The target is an FHA domain-containing protein from Chloroflexota: MTGSDPAATLPTRKVDEGFDNFALRTTWGTARFEPEASVVLHIRDATQPISFKPKDQTILGRSDTSSATNPDLDLTPYGALEKGVSRVHAAVFRSEDTLMIVDKGSSNGTHLNGQRLVPNQPRVLRNGDEIRLGKLIAHIYFKSS

The starting design is a 63-residue minibinder: SQREAEAVFVDFLMKNKEFLRAFRREIERRLAEFAARVGPPTPEERQRIEQQVFAEFFAKYRQ

Here is the predicted structure of the unmutated complex.
Amino acid sequence: MTGSDPAATLPTRKVDEGFDNFALRTTWGTARFEPEASVVLHIRDATQPISFKPKDQTILGRSDTSSATNPDLDLTPYGALEKGVSRVHAAVFRSEDTLMIVDKGSSNGTHLNGQRLVPNQPRVLRNGDEIRLGKLIAHIYFKSS
Amino acid sequence: SQREAEAVFVDFLMKNKEFLRAFRREIERRLAEFAARVGPPTPEERQRIEQQVFAEFFAKYRQ
Repeated sequence: MTGSDPAATLPTRKVDEGFDNFALRTTWGTARFEPEASVVLHIRDATQPISFKPKDQTILGRSDTSSATNPDLDLTPYGALEKGVSRVHAAVFRSEDTLMIVDKGSSNGTHLNGQRLVPNQPRVLRNGDEIRLGKLIAHIYFKSS
Repeated sequence: SQREAEAVFVDFLMKNKEFLRAFRREIERRLAEFAARVGPPTPEERQRIEQQVFAEFFAKYRQ
């Protein structure tokens, strides 16, 4: 009687290792963010993407007339209020070649690739990731200059 | 409150370049090791791995 291999008890997915399945070769996006790159947000149902160069910290959210402060990236034009986006919803942090996203205690939560984030717990952003702020869905891409 | 203090401390860590580099590097290492054994991680598997690394690093940097 031998003990089980711990890896053998995990859920196992059959993965095609051949090069003829191009989509499986690219299921991971790179986390490497080049120094002069921009972040491109493809907001679902929007006609144009948003581009910005991230700072050390970029607050994502919406404005309203009762607040003295506005987010760094204001999603109000994209229906953020009705989609349940908070004024200070999430933050993207940049350090060298890494981007992280943190939910800032938003009312309706932040999801990364379908998984709800724990508030104030950072997660690595990768090229091609899907984020959802409340009901506002966007895909994130890194664009080289 | 403790929740507020943790949020402030997390903001401090997210501005620490050495923390971010080490944190990202360890996450990438574990994800690559997982992928070599199992295949590309699902979003749930990514979350579990990143949460584990964060918990370890947070405890280390808190004291």

The binder's three helices and a connecting loop cover target strands bearing Phe93, Met100 and Val124, along with nearby loops bearing Trp28, Glu96 and Pro122. All structures and outcomes here are computed, not measured. Each mutant is compared with the reference, the best design so far, and mutations are always in the binder.

Problem: Do tyrosine in place of Gln51 and asparagine in place of Phe54 favour binding or disfavour it?

Solution: They strongly disfavour predicted binding. In helix 3, Gln51 grazes target Val118 and Gln121, while Phe54 rests on Gln121 and Pro122. The mutant has no reliable pose, and either mutation could be responsible.

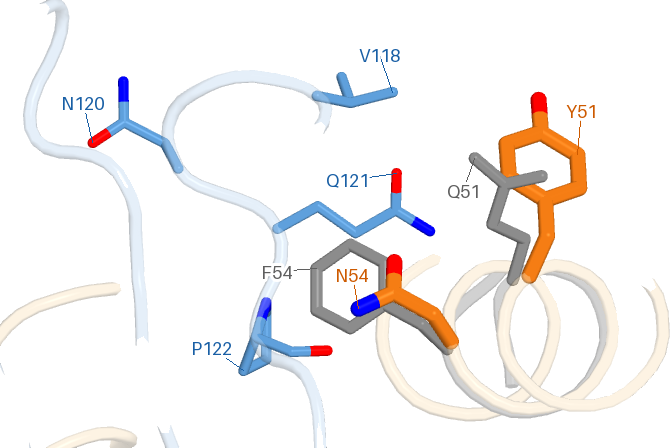
Tyr51 and Asn54 overlaid on the reference pose near target Val118, Gln121 and Pro122, with old side chains gray, new ones orange and the target blue. Each close-up shows one of several predicted models, with close polar atoms joined by dashes; the text counts only contacts that most of the models share.

Problem: With tryptophan in place of Arg24 and leucine in place of Phe54, is binding stronger or weaker?

Solution: Much weaker, by prediction. Arg24, in helix 2, salt-bridges target Asp97 and hydrogen-bonds to Thr98. Its charge and the Phe54 ring disappear together, and no convincing pose emerges.

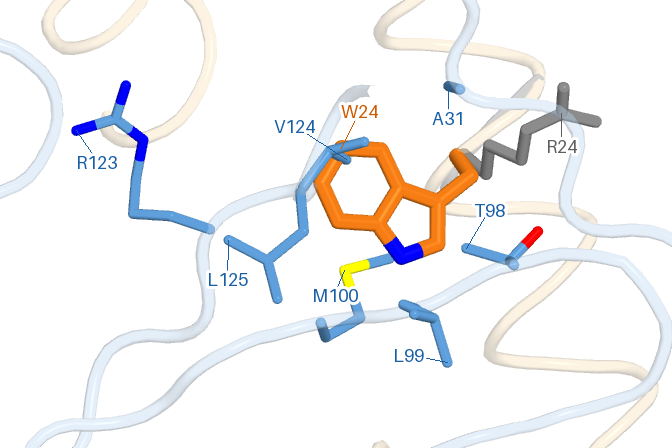
Trp24 overlaid on the reference pose near target Thr98, Met100 and Val124.

Problem: Does the mutant with methionine in place of Phe23 and isoleucine in place of Leu31 lose affinity?

Solution: Yes, predicted affinity falls. In helix 2, Phe23 lies against target Met100 and Pro122, and Leu31 brushes Trp28 and Arg126. The mutant's placement is uncertain, and the two effects cannot be separated.

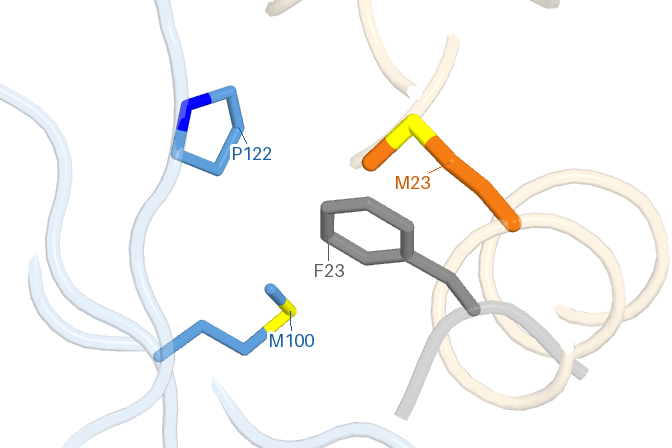
Met23 with target Met100 and Pro122.

Problem: Does methionine in place of Glu6 favour binding or disfavour it?

Solution: It disfavours modelled binding. This helix 1 position goes from no steady contact to grazing target Asn120 and Gln121. The binder shifts, and Met14 and Leu20 trade target Pro122 and Met100 for Gln57 and Phe93, apparently a poor exchange.

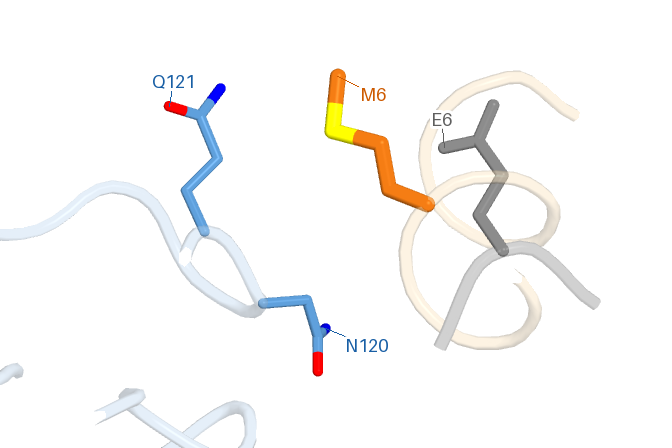
Met6 with target Asn120 and Gln121.

Problem: Which word fits binding with tyrosine in place of Pro41, stronger or weaker?

Solution: Weaker, by a large predicted margin. Pro41 sits in the loop, against target Trp28, and the mutant finds no dependable pose. The loop may need proline's compact, rigid ring.

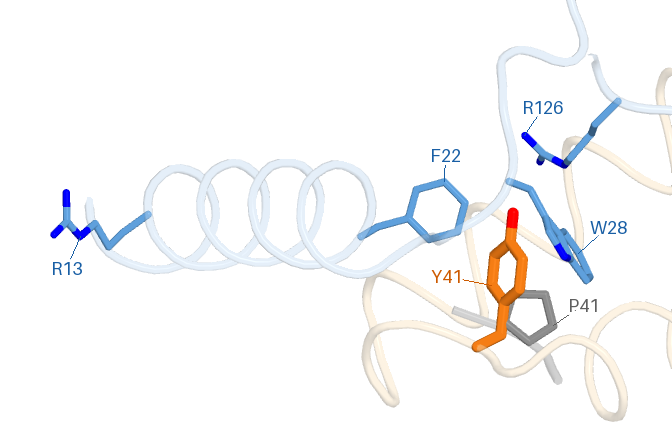
Tyr41 with target Arg13, Trp28 and Arg126.

Problem: Does glutamine in place of Ala7 cost affinity?

Solution: Yes, computed affinity drops. In helix 1, glutamine packs against target Asn120, which alanine only skims. But the binder moves and, despite new contacts elsewhere, loses the salt bridge from Arg24 to target Asp97. Extra bulk here may displace it.

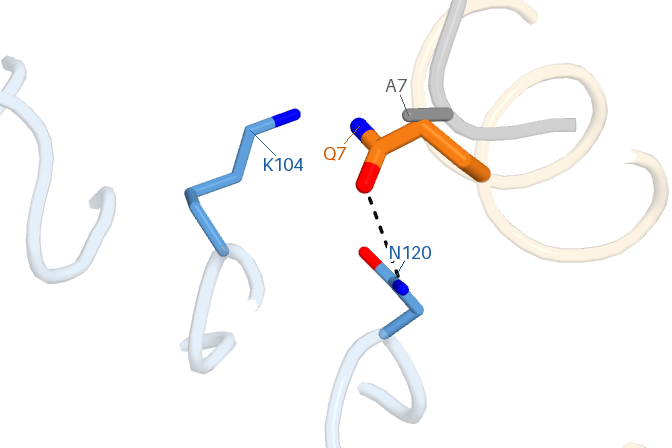
Gln7 with target Lys104 and Asn120.

Problem: Is binding favoured or disfavoured by valine in place of Glu45?

Solution: Disfavoured, in the prediction. Glu45, in helix 3, salt-bridges target Arg13, whereas valine makes no lasting contact. The pose shifts and binder Pro40, Pro41 and Pro43 lose contacts too, suggesting that the charge pair steadies this end.

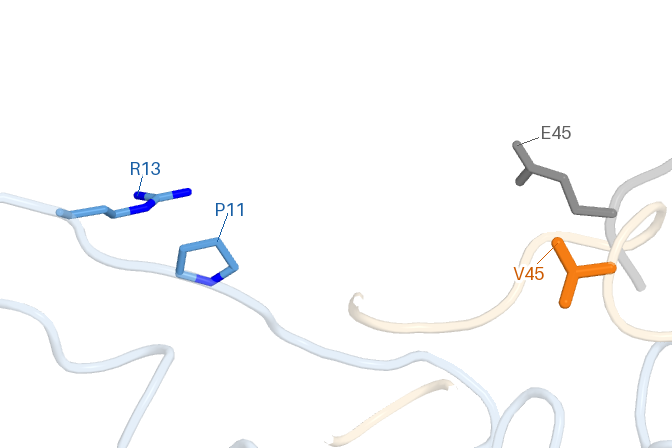
Val45 with target Pro11 and Arg13.

Problem: Does tryptophan in place of Phe23 make binding stronger or weaker?

Solution: Far weaker, as modelled. No credible pose replaces the fit against target Met100 and Pro122. Since the mutant containing Met23 also fares poorly, this spot may suit phenylalanine's particular shape.

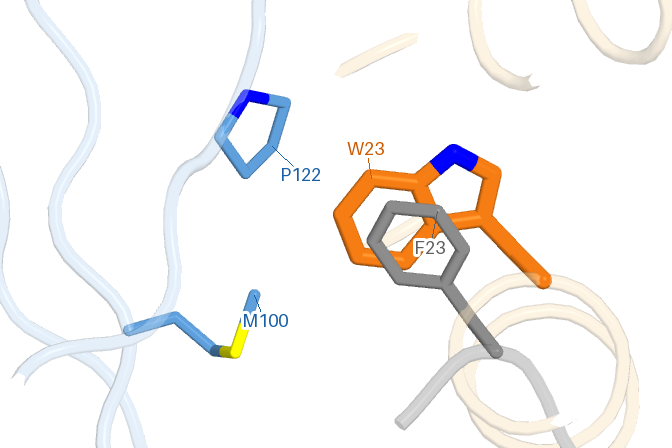
Trp23 with target Met100 and Pro122.

Problem: Is affinity lost with glutamate in place of Lys17?

Solution: Yes, a large loss is predicted, with no settled pose. Lys17, in helix 2, only grazes target Ser95, so its contacts do not explain this. Repulsion from the acidic target Glu96 is one possibility.

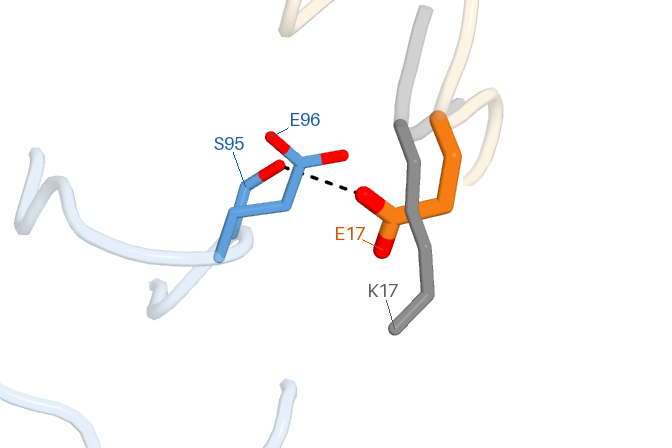
Glu17 with target Ser95 and Glu96.

Problem: Does valine in place of Phe54 favour binding or disfavour it?

Solution: It heavily disfavours computed binding and leaves the pose unresolved. Valine is hydrophobic, but probably too short to cover target Gln121 and Pro122 as the ring does.

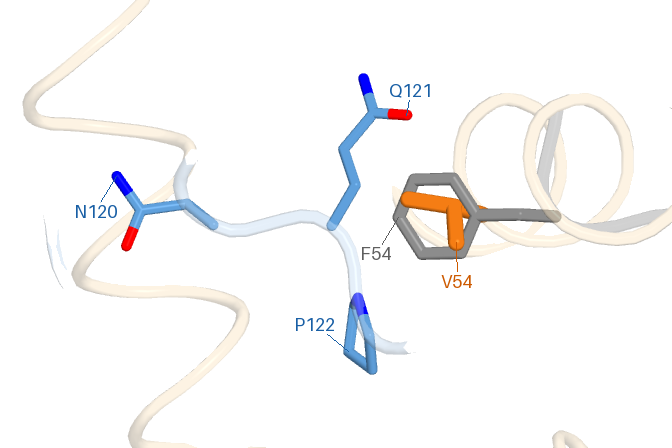
Val54 with target Asn120, Gln121 and Pro122.

Problem: With glycine in place of Pro40 and arginine in place of Glu44, is binding stronger or weaker?

Solution: Predicted binding is much weaker. Pro40's backbone hydrogen-bonds to target Arg13, and Glu44 brushes Gln115. The mutant cannot be placed reliably; a looser loop, the reversed charge or both could be why.

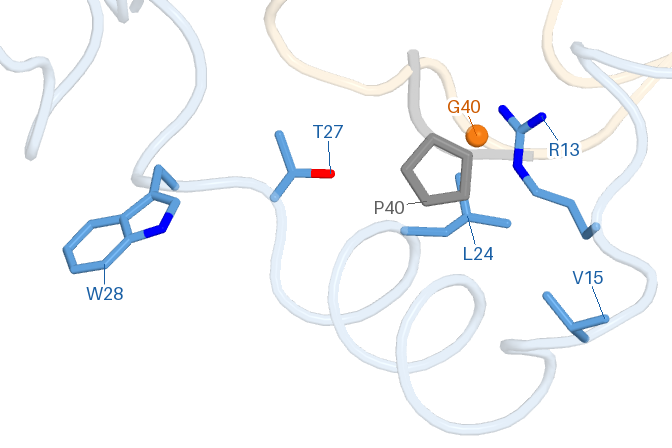
Gly40 with target Arg13, Thr27 and Trp28.

Problem: Does the mutant with proline in place of Phe54 lose affinity?

Solution: Yes, expected affinity falls sharply, and no trustworthy pose remains. Proline removes the aromatic face lying on target Gln121 and Pro122, and may also kink helix 3.

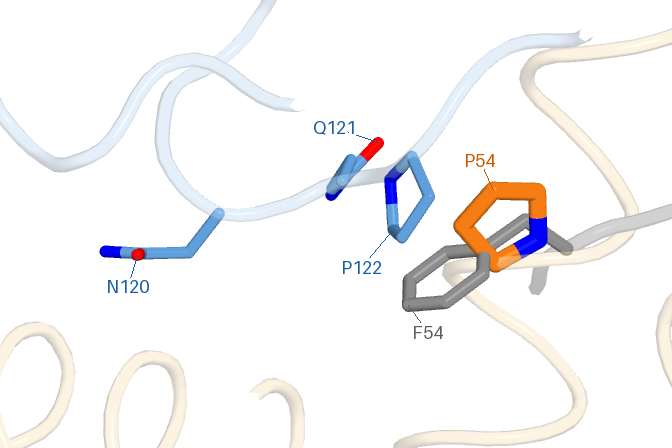
Pro54 with target Asn120, Gln121 and Pro122.

Problem: Does methionine in place of Leu31 favour binding or disfavour it?

Solution: It greatly favours predicted binding, and this mutant becomes the reference. Methionine packs against target Trp28, which leucine hardly reaches, probably because its unbranched chain extends further. Binder Arg24 also gains a salt bridge to target Glu96, and binder Arg46 no longer crowds the like-charged target Arg123.

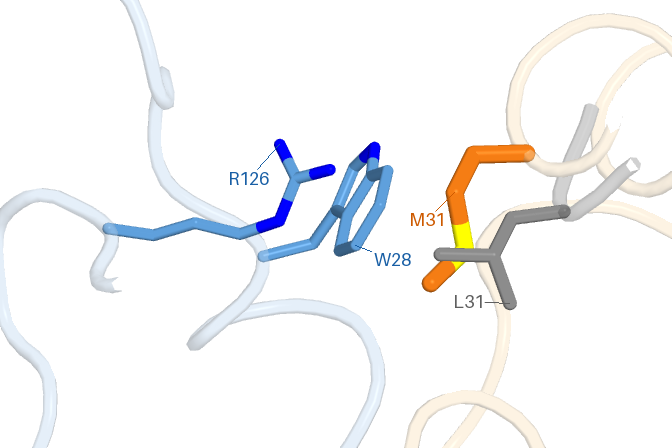
Met31 with target Trp28 and Arg126.

Problem: Is binding stronger or weaker with histidine in place of Phe54?

Solution: Much weaker in the model, with no clear pose. Histidine is aromatic, but its smaller, more polar ring seems a poor cover for target Gln121 and Pro122.

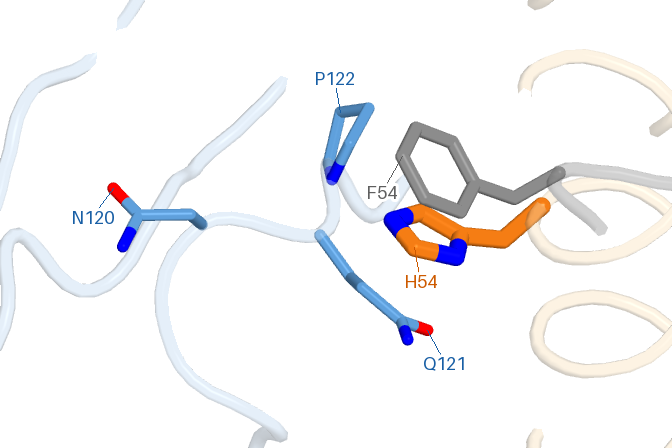
His54 overlaid on the reference pose near target Asn120, Gln121 and Pro122.

Problem: Does methionine in place of Pro41 cost affinity?

Solution: Yes, modelled affinity declines. The position loses its hold on target Trp28, and binder Ile27 and Glu50 stop packing on target Val124, despite gains elsewhere. As with tyrosine, proline's shape appears hard to replace.

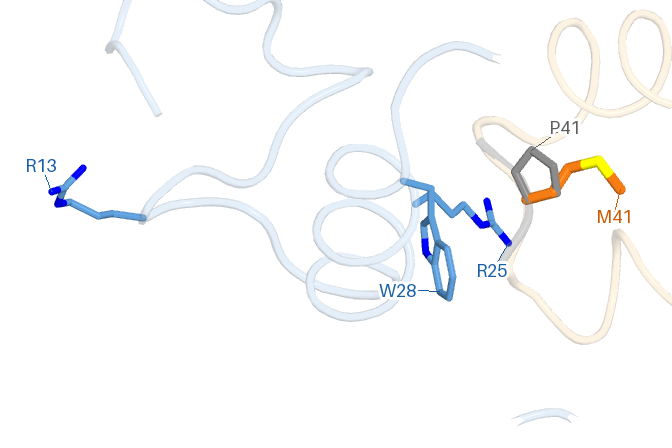
Met41 with target Arg13, Arg25 and Trp28.

Problem: Do leucine in place of Met14 and asparagine in place of Phe54 favour binding or disfavour it?

Solution: They strongly disfavour computed binding, giving no firm pose. Met14, in helix 1, nestles against target Phe93, Met100 and Pro122. Losing the Phe54 ring could alone account for the drop, so leucine's effect is unknown.

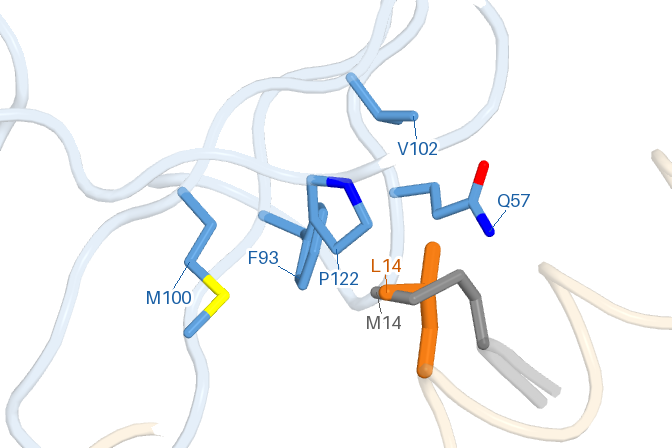
Leu14 with target Phe93, Met100 and Pro122.

Problem: With isoleucine in place of Met14 and tyrosine in place of Phe54, is binding stronger or weaker?

Solution: Stronger, by prediction, and both mutations join the reference. Ile14 keeps target Phe93 and exchanges Met100 and Pro122 for Gln57. Tyr54 preserves the ring's packing on target Gln121 and Pro122 and adds a hydrogen bond to the Asn120 backbone. Neither mutation is tested alone, so the credit cannot be assigned.

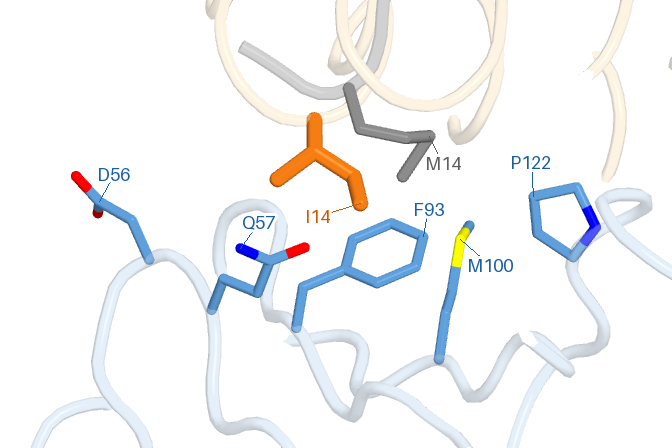
Ile14 with target Gln57, Phe93 and Met100.

Problem: Does the mutant with glutamine in place of Arg46 lose affinity?

Solution: No, it gains predicted affinity and becomes the reference. Arg46, in helix 3, presses against the equally positive target Arg126. Neutral glutamine instead hydrogen-bonds to the backbone of target Thr27 and packs on Trp28, which binder Pro40 now touches too. Relief of repulsion plausibly contributes.

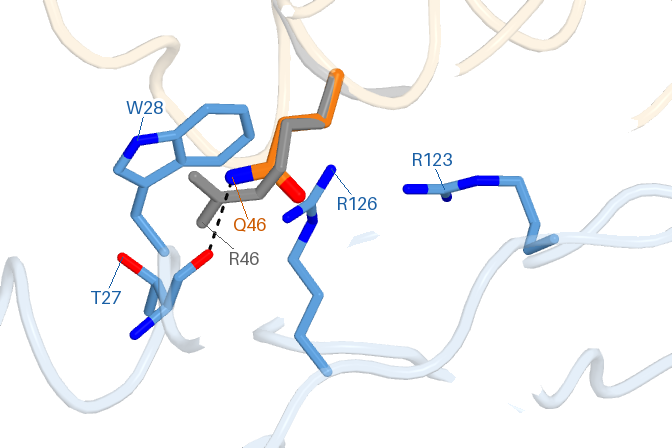
Gln46 with target Thr27, Trp28 and Arg126, the old binder overlaid on the new pose.

Problem: Does glutamate in place of Arg48 favour binding or disfavour it?

Solution: Neither, it seems; predicted binding is about equal. This helix 3 position goes from no steady contact to touching target Pro11, and binder Arg30 reaches target Leu10. The added contacts bring no evident benefit, and the reference keeps Arg48.

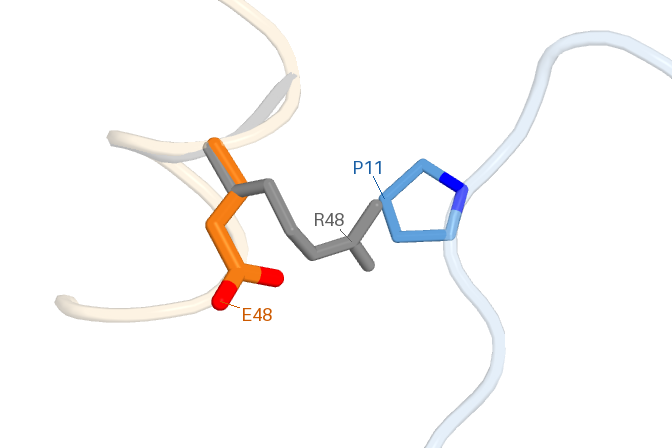
Glu48 with target Pro11, the old binder overlaid on the new pose.

The best design carries Ile14, Met31, Gln46 and Tyr54, and is predicted to bind far better than the start: SQREAEAVFVDFLIKNKEFLRAFRREIERRMAEFAARVGPPTPEEQQRIEQQVYAEFFAKYRQ

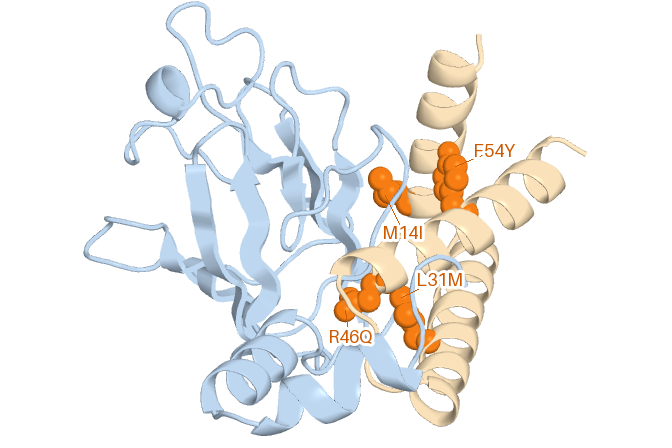
The final complex, with the target pale blue, the binder pale orange and the mutated side chains as orange spheres.

The predictions favour hydrophobic cover for two target patches. Around target Phe93, Met100 and Pro122, the binder supplies Ile14, Leu20, Phe23 and a six-membered aromatic ring at position 54, either phenylalanine or tyrosine. Around target Trp28, it supplies flexible Met31, the loop's Pro40 and Pro41, and neutral, hydrogen-bonding Gln46. Complementary charges border these patches: binder Asp11 meets target Lys104, binder Arg21, Arg24 and Arg25 meet target Glu96, and binder Glu50 meets target Arg123.

The predictions argue against smaller side chains at binder position 54, tryptophan at 23, replacing Pro41, glutamate at 17, valine at 45, and a positive charge at 46 beside the target's arginines. Added contact at the edges, as at positions 6, 7 and 48, brings no computed gain.